# Designing a minibinder against a Rieske domain from Myxococcia

## The starting design

We begin with a helical minibinder of 93 residues, set against the strands and loops of a Rieske domain-containing protein from Myxococcia. Every structure and outcome we discuss is computed, so these are a model's forecasts of binding, with no measurements behind them.

Here is the target: MAEKRTEALRWVEIPIALPPSGRTETFSLGDLELLLCNASGTPYIVRDECPHVRTSMKGGVIRGTILECPLHGGLMDLRDGSPKGMPIRSSGTCFRVRAQGDRWQVGLPL

And here is the starting binder: PNFPPNPAGLTIEEIADLIDAMSDGEKEEFFEYVYALADRALAEGRYEDKIRYLLIMRYINYFIVLGFSREEIIRMLREELRQMLEELRRARQ

Folding the sequences together gives this model.
């Protein structure tokens, strides 16, 4: 039986604007390389590392909540990082996003 | 399976005809076959071939995973091909 995990988060302002719908943009927080994705007005943040070959996924196509890695066309669900299409077979890392006034924040583990 | 030796030479409609006739297992095998061709094309600097192999892999995932119809996929891939070839031409200038 899977145990639900609760973690305290530190909320950090995202230093870039949300890209246009259907687009992605990279940014860094310290050593953490991240991808900000706009799926029909909803922001998602994942580690900018394709679960298949650990390359950047910047410029990947977004269809619904599914990000397509631009290198081999693997599909990943932006909501939870789950693998959805070949050749991605393991999960990516997703981060929580929240609105704070007219800006966005990403929740990082402490 | 008896896969075409040069799938980069197929039109999008020919790709669709080929893939639509395959079982789900054959589609997965064809994906792996084309994956190897895409990696080889990239390593050899054959970028237009790489783009065409990527479209084949996209057709399979769009059909199996995302559930798009043949006509939806053909429309999307035509637009993606046009865009990627234009970007490739600009990068070569």
């Amino acid at each position: 039986m899977a145990e639900k995990r609760t973690e305290a988060l530190r909320w950090v302002e995202i230093p870039i604007a949300l890209p246009p719908s259907g687009r992605t943009e990279t940014f860094s927080l310290g050593d953490l390389e991240l991808l900000l994705c706009n799926a029909s007005g909803t922001p998602y943040i994942v580690r900018d590392e394709c679960p298949h070959v650990r390359t950047s996924m910047k410029g990947g196509v977004i269809r619904g909540t599914i990000l397509e890695c631009p290198l081999h066309g693997g599909l990943m669900d932006l909501r939870d990082g789950s693998p959805k299409g070949m050749p991605i077979r393991s999960s990516g890392t997703c981060f929580r996003v929240r609105a704070q006034g007219d800006r966005w924040q990403v929740g990082l583990p402490l | 399976p008896n896969f075409p030796p040069n799938p980069a030479g197929l039109t999008i409609e020919e790709i669709a005809d080929l893939i639509d006739a395959m079982s789900d297992g054959e589609k997965e095998e064809f994906f792996e076959y084309v994956y190897a061709l895409a990696d080889r094309a990239l390593a050899e600097g054959r970028y237009e071939d790489k783009i065409r192999y990527l479209l084949i892999m996209r057709y399979i995932n769009y059909f199996i995973v995302l559930g798009f119809s043949r006509e939806e996929i053909i429309r999307m891939l035509r637009e993606e091909l046009r865009q990627m070839l234009e970007e490739l031409r600009r990068a070569r200038q």

Helix 2 of the binder lies along the target's loops. Its E28 and F31 rest against target M86, with F31 also reaching P87, while its Y35 and D39 hydrogen-bond to target H52 and H72, respectively.

Helix 3 runs across the site. Its K50 hydrogen-bonds to the backbone of target L71, its L54 and M57 lean on target H72, and its N61 bonds to the backbone of target G73 and M86. Farther along, binder R58 and Y62 engage target E68, and binder V65 and L66 cover target L75. Helix 4 brings M76 and E80 up to target R63.

A script chooses the substitutions, which are always in the binder, and each trial builds on the best design so far.

## Trial 1: N61K+Y62F

N61K+Y62F is predicted to diminish binding sharply. The model can no longer place the binder with confidence, so we can reason only from the old contacts. Binder N61 uses its compact amide to bond to the backbone of target G73 and M86, an arrangement that a long, charged lysine would struggle to copy. Phenylalanine lacks the hydroxyl with which binder Y62 bonds to target R63 and E68. Either change could be responsible, and we keep the starting design.

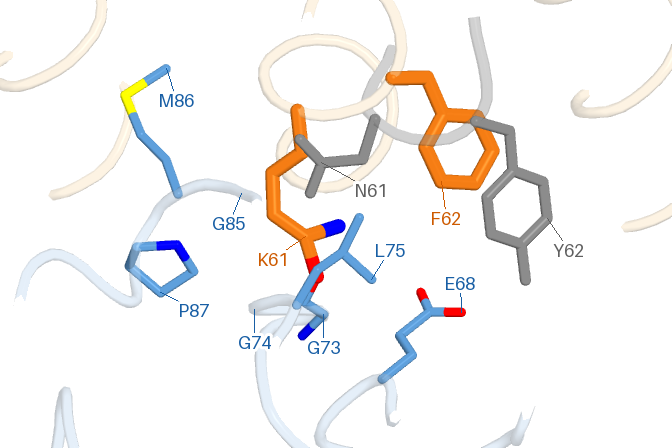
N61K+Y62F near target E68, G73, L75 and M86, with old side chains in gray, new ones in orange and target residues in blue. The close-ups each come from a single predicted structure, whose polar contacts are dashed; some don't hold up in repeat predictions, and the text doesn't count them.

## Trial 2: Y35F+N61V

With Y35F+N61V, the complex is predicted to be greatly destabilized. Again there is no reliable placement. Phenylalanine keeps the ring of binder Y35 but cannot make its hydrogen bond to target H52. Valine is close to asparagine in size, yet its side chain offers the target backbone no hydrogen bonds. We cannot separate the two effects, and neither substitution is kept.

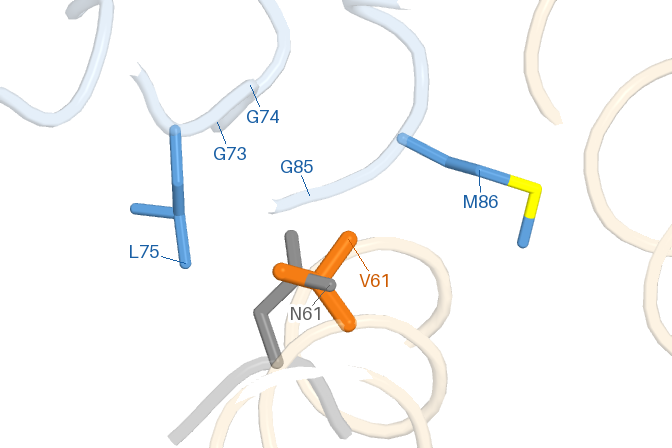
N61V beside target G73, G74, L75, G85 and M86.

## Trial 3: F31L+R58D

F31L+R58D is far inferior by the score. Binder F31 lies against target M86 and P87, and leucine would offer them a smaller surface. Binder R58 forms a salt bridge with target E68, where aspartate would bring a like charge. Both are plausible costs, but the new binding mode is too uncertain to show either. The starting design stands.

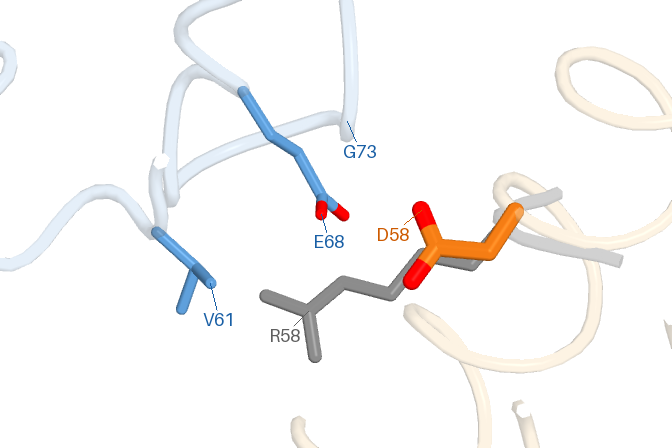
R58D with target V61, E68 and G73.

## Trial 4: K50R+L66V

The pair K50R+L66V is predicted to be damaging. Arginine preserves the charge of binder K50, though its broad tip may fit differently against the backbone of target L71. Valine is shorter than binder L66 and may fall short of target R63, I66 and L75. These remain guesses, since the model finds no trustworthy arrangement, and we drop both.

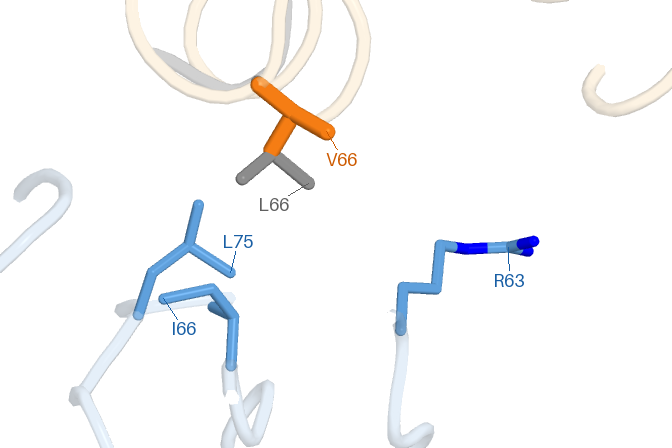
L66V facing target R63, I66 and L75.

## Trial 5: F31W+M57A

F31W+M57A is predicted to diminish binding. Tryptophan asks for more room than binder F31 occupies beside target M86 and P87, while alanine removes most of the side chain that binder M57 lays against target H72. Crowding or lost contact could explain the result, but the docking is too doubtful to tell. We leave this pair behind.

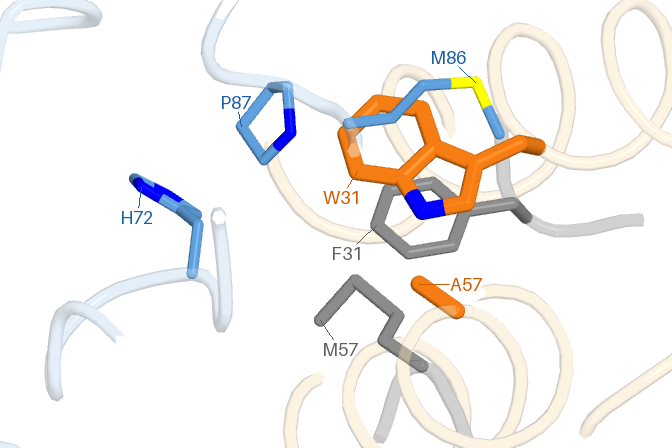
F31W+M57A around target H72, M86 and P87.

## Trial 6: F68M

On its own, F68M is predicted to destabilize the complex. Binder F68 sits in a loop and only grazes target R63, and methionine makes no lasting contact with the target. Elsewhere, binder M57 loses touch with target H72. Perhaps the ring helps hold the binder in position, though the contacts do not establish that. F68 stays.

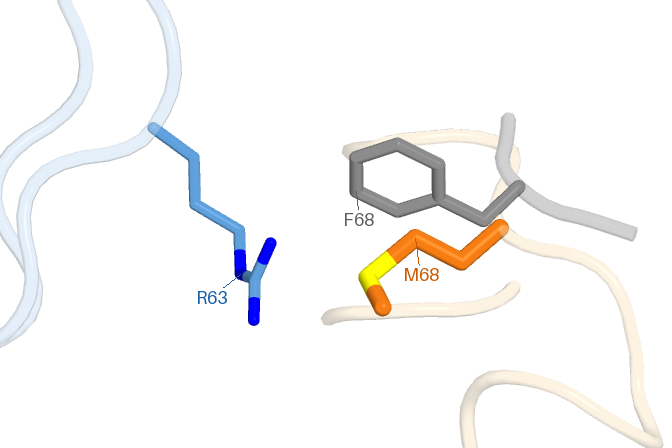
F68M near target R63.

## Trial 7: E32F+L81Q

E32F+L81Q is predicted to boost binding substantially. Binder E32, on helix 2, merely brushes target R89. Phenylalanine instead settles against target M86 and P87, the same residues that binder F31 touches. Methionine and proline both make good nonpolar partners for an aromatic ring.

Binder position 81, on helix 4, has no persistent target contact as leucine or glutamine. The new ring is therefore the likelier source of the gain, although it is not tested alone. We carry both substitutions forward in the best design so far.

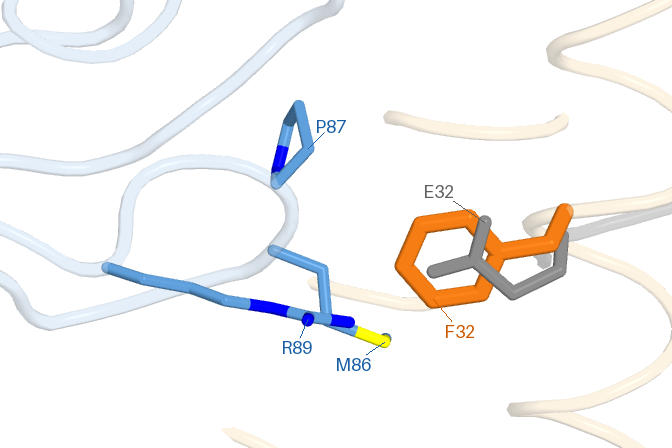
E32F beside target M86, P87 and R89.

## Trial 8: E80A

E80A is inferior by the score. In the best design so far, binder E80 touches target V61 and forms a salt bridge with target R63, while lying near the like charge of target E68. Alanine gives up all of this, and binder K50 also loses its hold on target L71. The glutamate seems useful on balance, but we cannot pin the loss on the salt bridge alone. We retain E80.

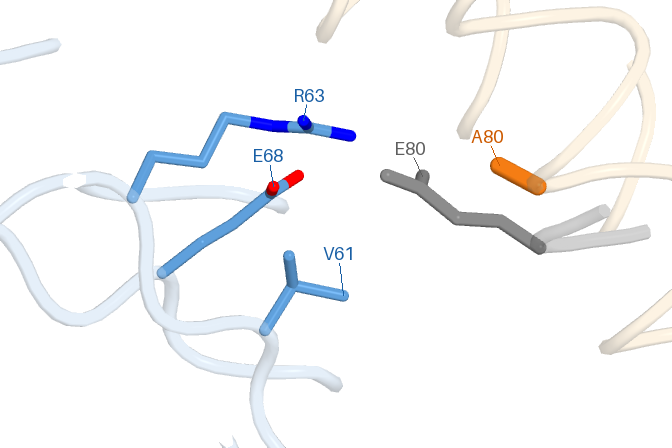
E80A with target V61, R63 and E68.

## Trial 9: K50H+N61H

The model predicts K50H+N61H to be severely damaging. It gives no dependable placement. Histidine may lack the reach of binder K50 toward the backbone of target L71, and its ring may not match the bonding geometry of binder N61 at target G73 and M86. Lysine, valine and histidine at binder position 61 have each accompanied a large drop. That suggests the asparagine matters, although a second substitution is always present. We discard the pair.

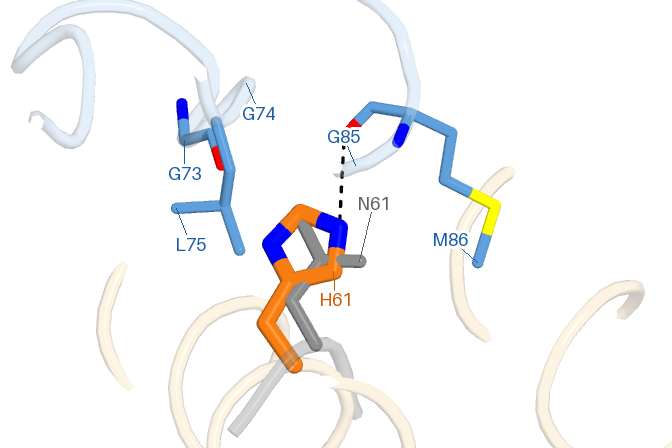
N61H beside target G73, G74, L75, G85 and M86.

## Trial 10: V65A+E80T

V65A+E80T is predicted to be tolerated, with essentially no change. Binder V65 rests on target L75, whereas alanine only skims target L75, K84 and G85. Threonine at binder position 80 keeps just a faint contact with target R63, and binder K50 again lets go of target L71.

So the salt bridge and the K50 contact vanish here, as they do with E80A, without the same penalty. The contacts do not explain the difference. With nothing gained, the best design so far is unchanged.

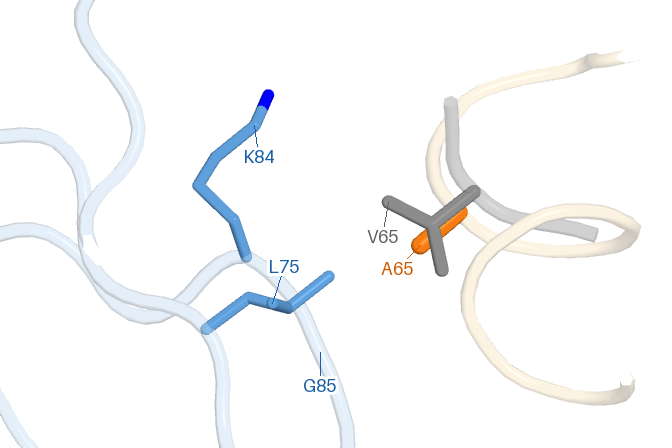
V65A near target L75, K84 and G85.

## Trial 11: Y53H+Y62R

Y53H+Y62R is predicted to be advantageous. Binder position 53 has no regular contact with the target before or after. Binder Y62 lies against target R63 and E68 and hydrogen-bonds to the latter. Arginine replaces this with a salt bridge to E68, at the price of sitting near the positive R63.

Binder L66 also picks up target I66. Meanwhile, binder E80 is no longer close to target E68, and binder K50 loses its side-chain packing against target L71. The new charge pair may drive the gain, but these shifts and Y53H could contribute. Both substitutions join the best design so far.

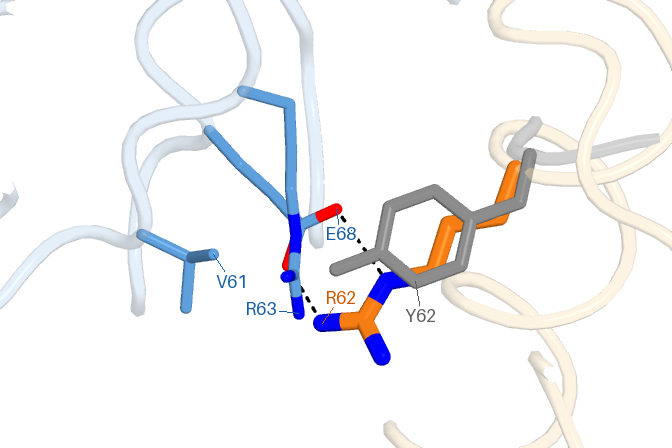
Y62R facing target V61, R63 and E68.

## Trial 12: E79A

E79A leaves predicted binding about where it is. Unlike its neighbor E80, binder E79 on helix 4 makes no sustained contact with the target, and neither does alanine. The interface apparently has little use for this charge. We do not adopt the substitution.

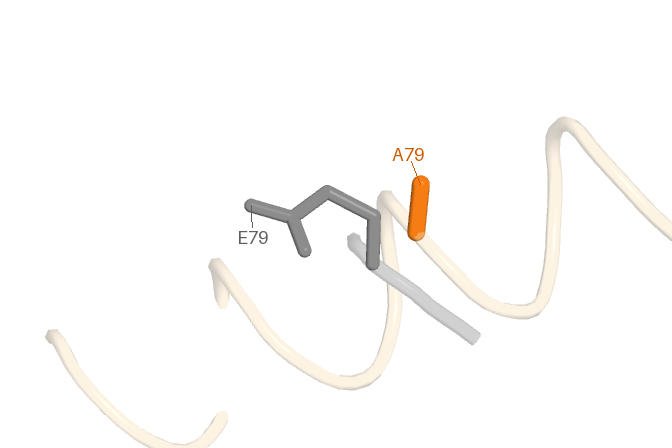
E79A, with no target residue close enough to be drawn.

## Trial 13: P5S

By the score, P5S is neither superior nor inferior. This position lies in a loop near the binder's N-terminus, and neither residue engages the target. Any flexibility that serine adds seems to matter little, and we stay with proline.

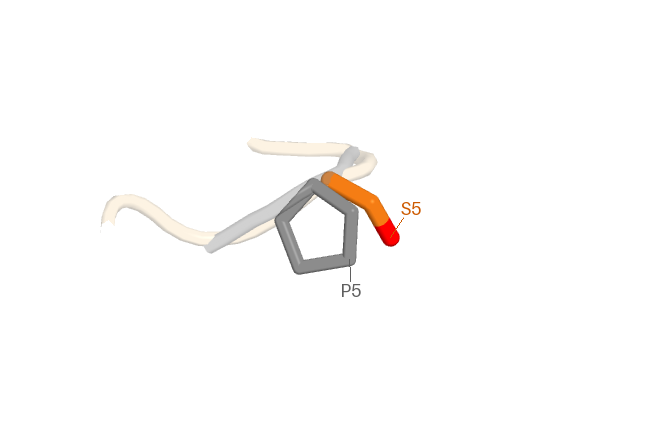
P5S, with no target residue near enough to appear.

## Trial 14: F32R+L54S

Together, F32R+L54S are predicted to destabilize the complex. Arginine at binder position 32 abandons the contact with target M86 and P87 and puts a positive charge near target R89. Serine at binder position 54 loses the leucine's contact with target H72 and only just reaches target L71. Binder R58 gains a contact with target P70, evidently too little to compensate. Lost nonpolar contact at either position, or the repulsion, may be the cause. We keep F32 and L54.

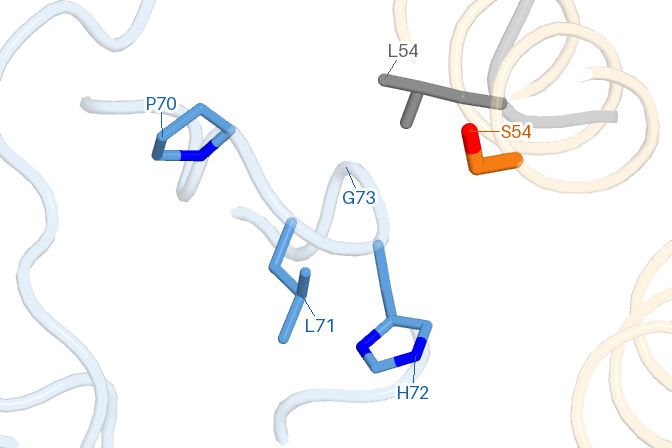
L54S near target P70, L71, H72 and G73.

## Trial 15: Y35M

Y35M is predicted to stabilize the complex. Binder Y35 touches target H52, H72 and P87 and hydrogen-bonds to H52. Methionine touches the same residues without that bond. Because this is a single substitution, we can say the model does not need the hydrogen bond here. A flexible, nonpolar chain may simply fit among these rings more comfortably. This also cautions us against blaming the lost hydroxyl for the result of Y35F+N61V. Y35M enters the best design so far.

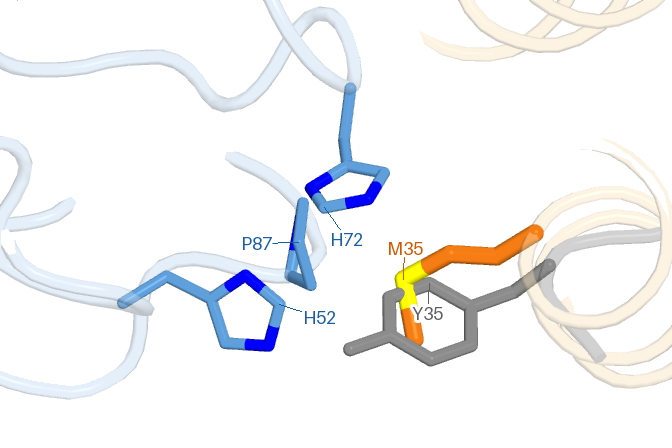
Y35M among target H52, H72 and P87.

## Trial 16: F32Y+R62M

F32Y+R62M is predicted to be roughly neutral. Tyrosine at binder position 32 preserves the contact with target M86 and P87 and adds a hydrogen bond to target R89. Methionine at binder position 62 gives up the salt bridge to target E68, escapes the repulsion from target R63 and lies against that residue instead.

Elsewhere, binder K50 regains its packing against target L71, binder R58 meets target E68 while nearing R63, and binder M76 leaves target R63. Gains and losses may cancel, or each may be small. We carry neither substitution forward.

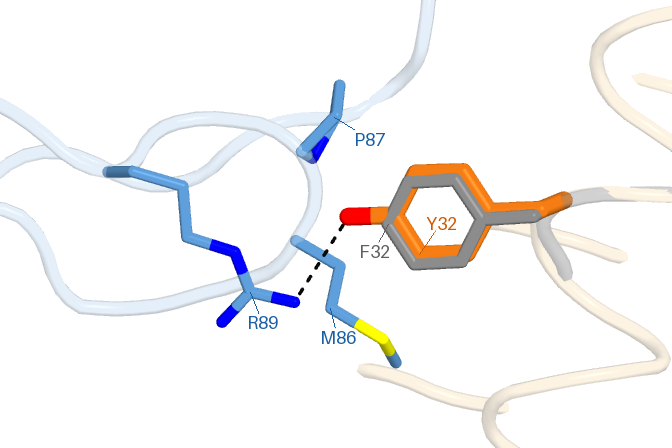
F32Y beside target M86, P87 and R89.

## The final design

The best design overall comes from trial 15 and carries E32F+Y35M+Y53H+Y62R+L81Q. It is far superior to the start by the score, and its interface is modelled with confidence.

Its sequence is: PNFPPNPAGLTIEEIADLIDAMSDGEKEEFFFYVMALADRALAEGRYEDKIRHLLIMRYINRFIVLGFSREEIIRMLREEQRQMLEELRRARQ

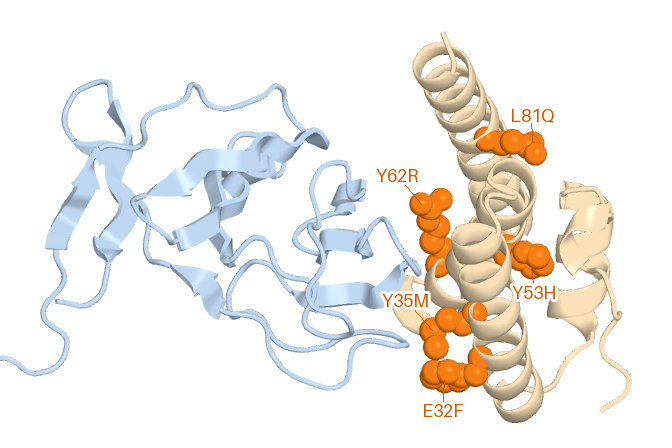
The final complex, with the target in pale blue, the binder in pale orange and side chains that differ from the start as orange spheres.

## What this target wants from a binder

The predictions favor nonpolar coverage of the target's loops. Against target M86 and P87, that means phenylalanine at binder position 31 and an aromatic ring at 32. At binder position 35, methionine is preferred to tyrosine among target H52, H72 and P87. Binder L54 and M57 also flank target H72, and binder D39 supplies a hydrogen bond to it.

The favored designs keep binder N61 and K50, which bond to the target's backbone. Over the strands, binder L66 covers target R63, I66 and L75, while binder F68 and M76 rest against R63. Binder R62 pairs with target E68, and binder E80 with target R63, although each salt bridge can be lost at no net predicted cost when another substitution comes with it.

The predictions argue against F68M and E80A individually. With less certainty, since these changes come in pairs, they discourage replacing binder N61 or F31, shrinking binder L54, M57 or L66, and placing an acid at binder position 58 near target E68 or an arginine at binder position 32 near target R89.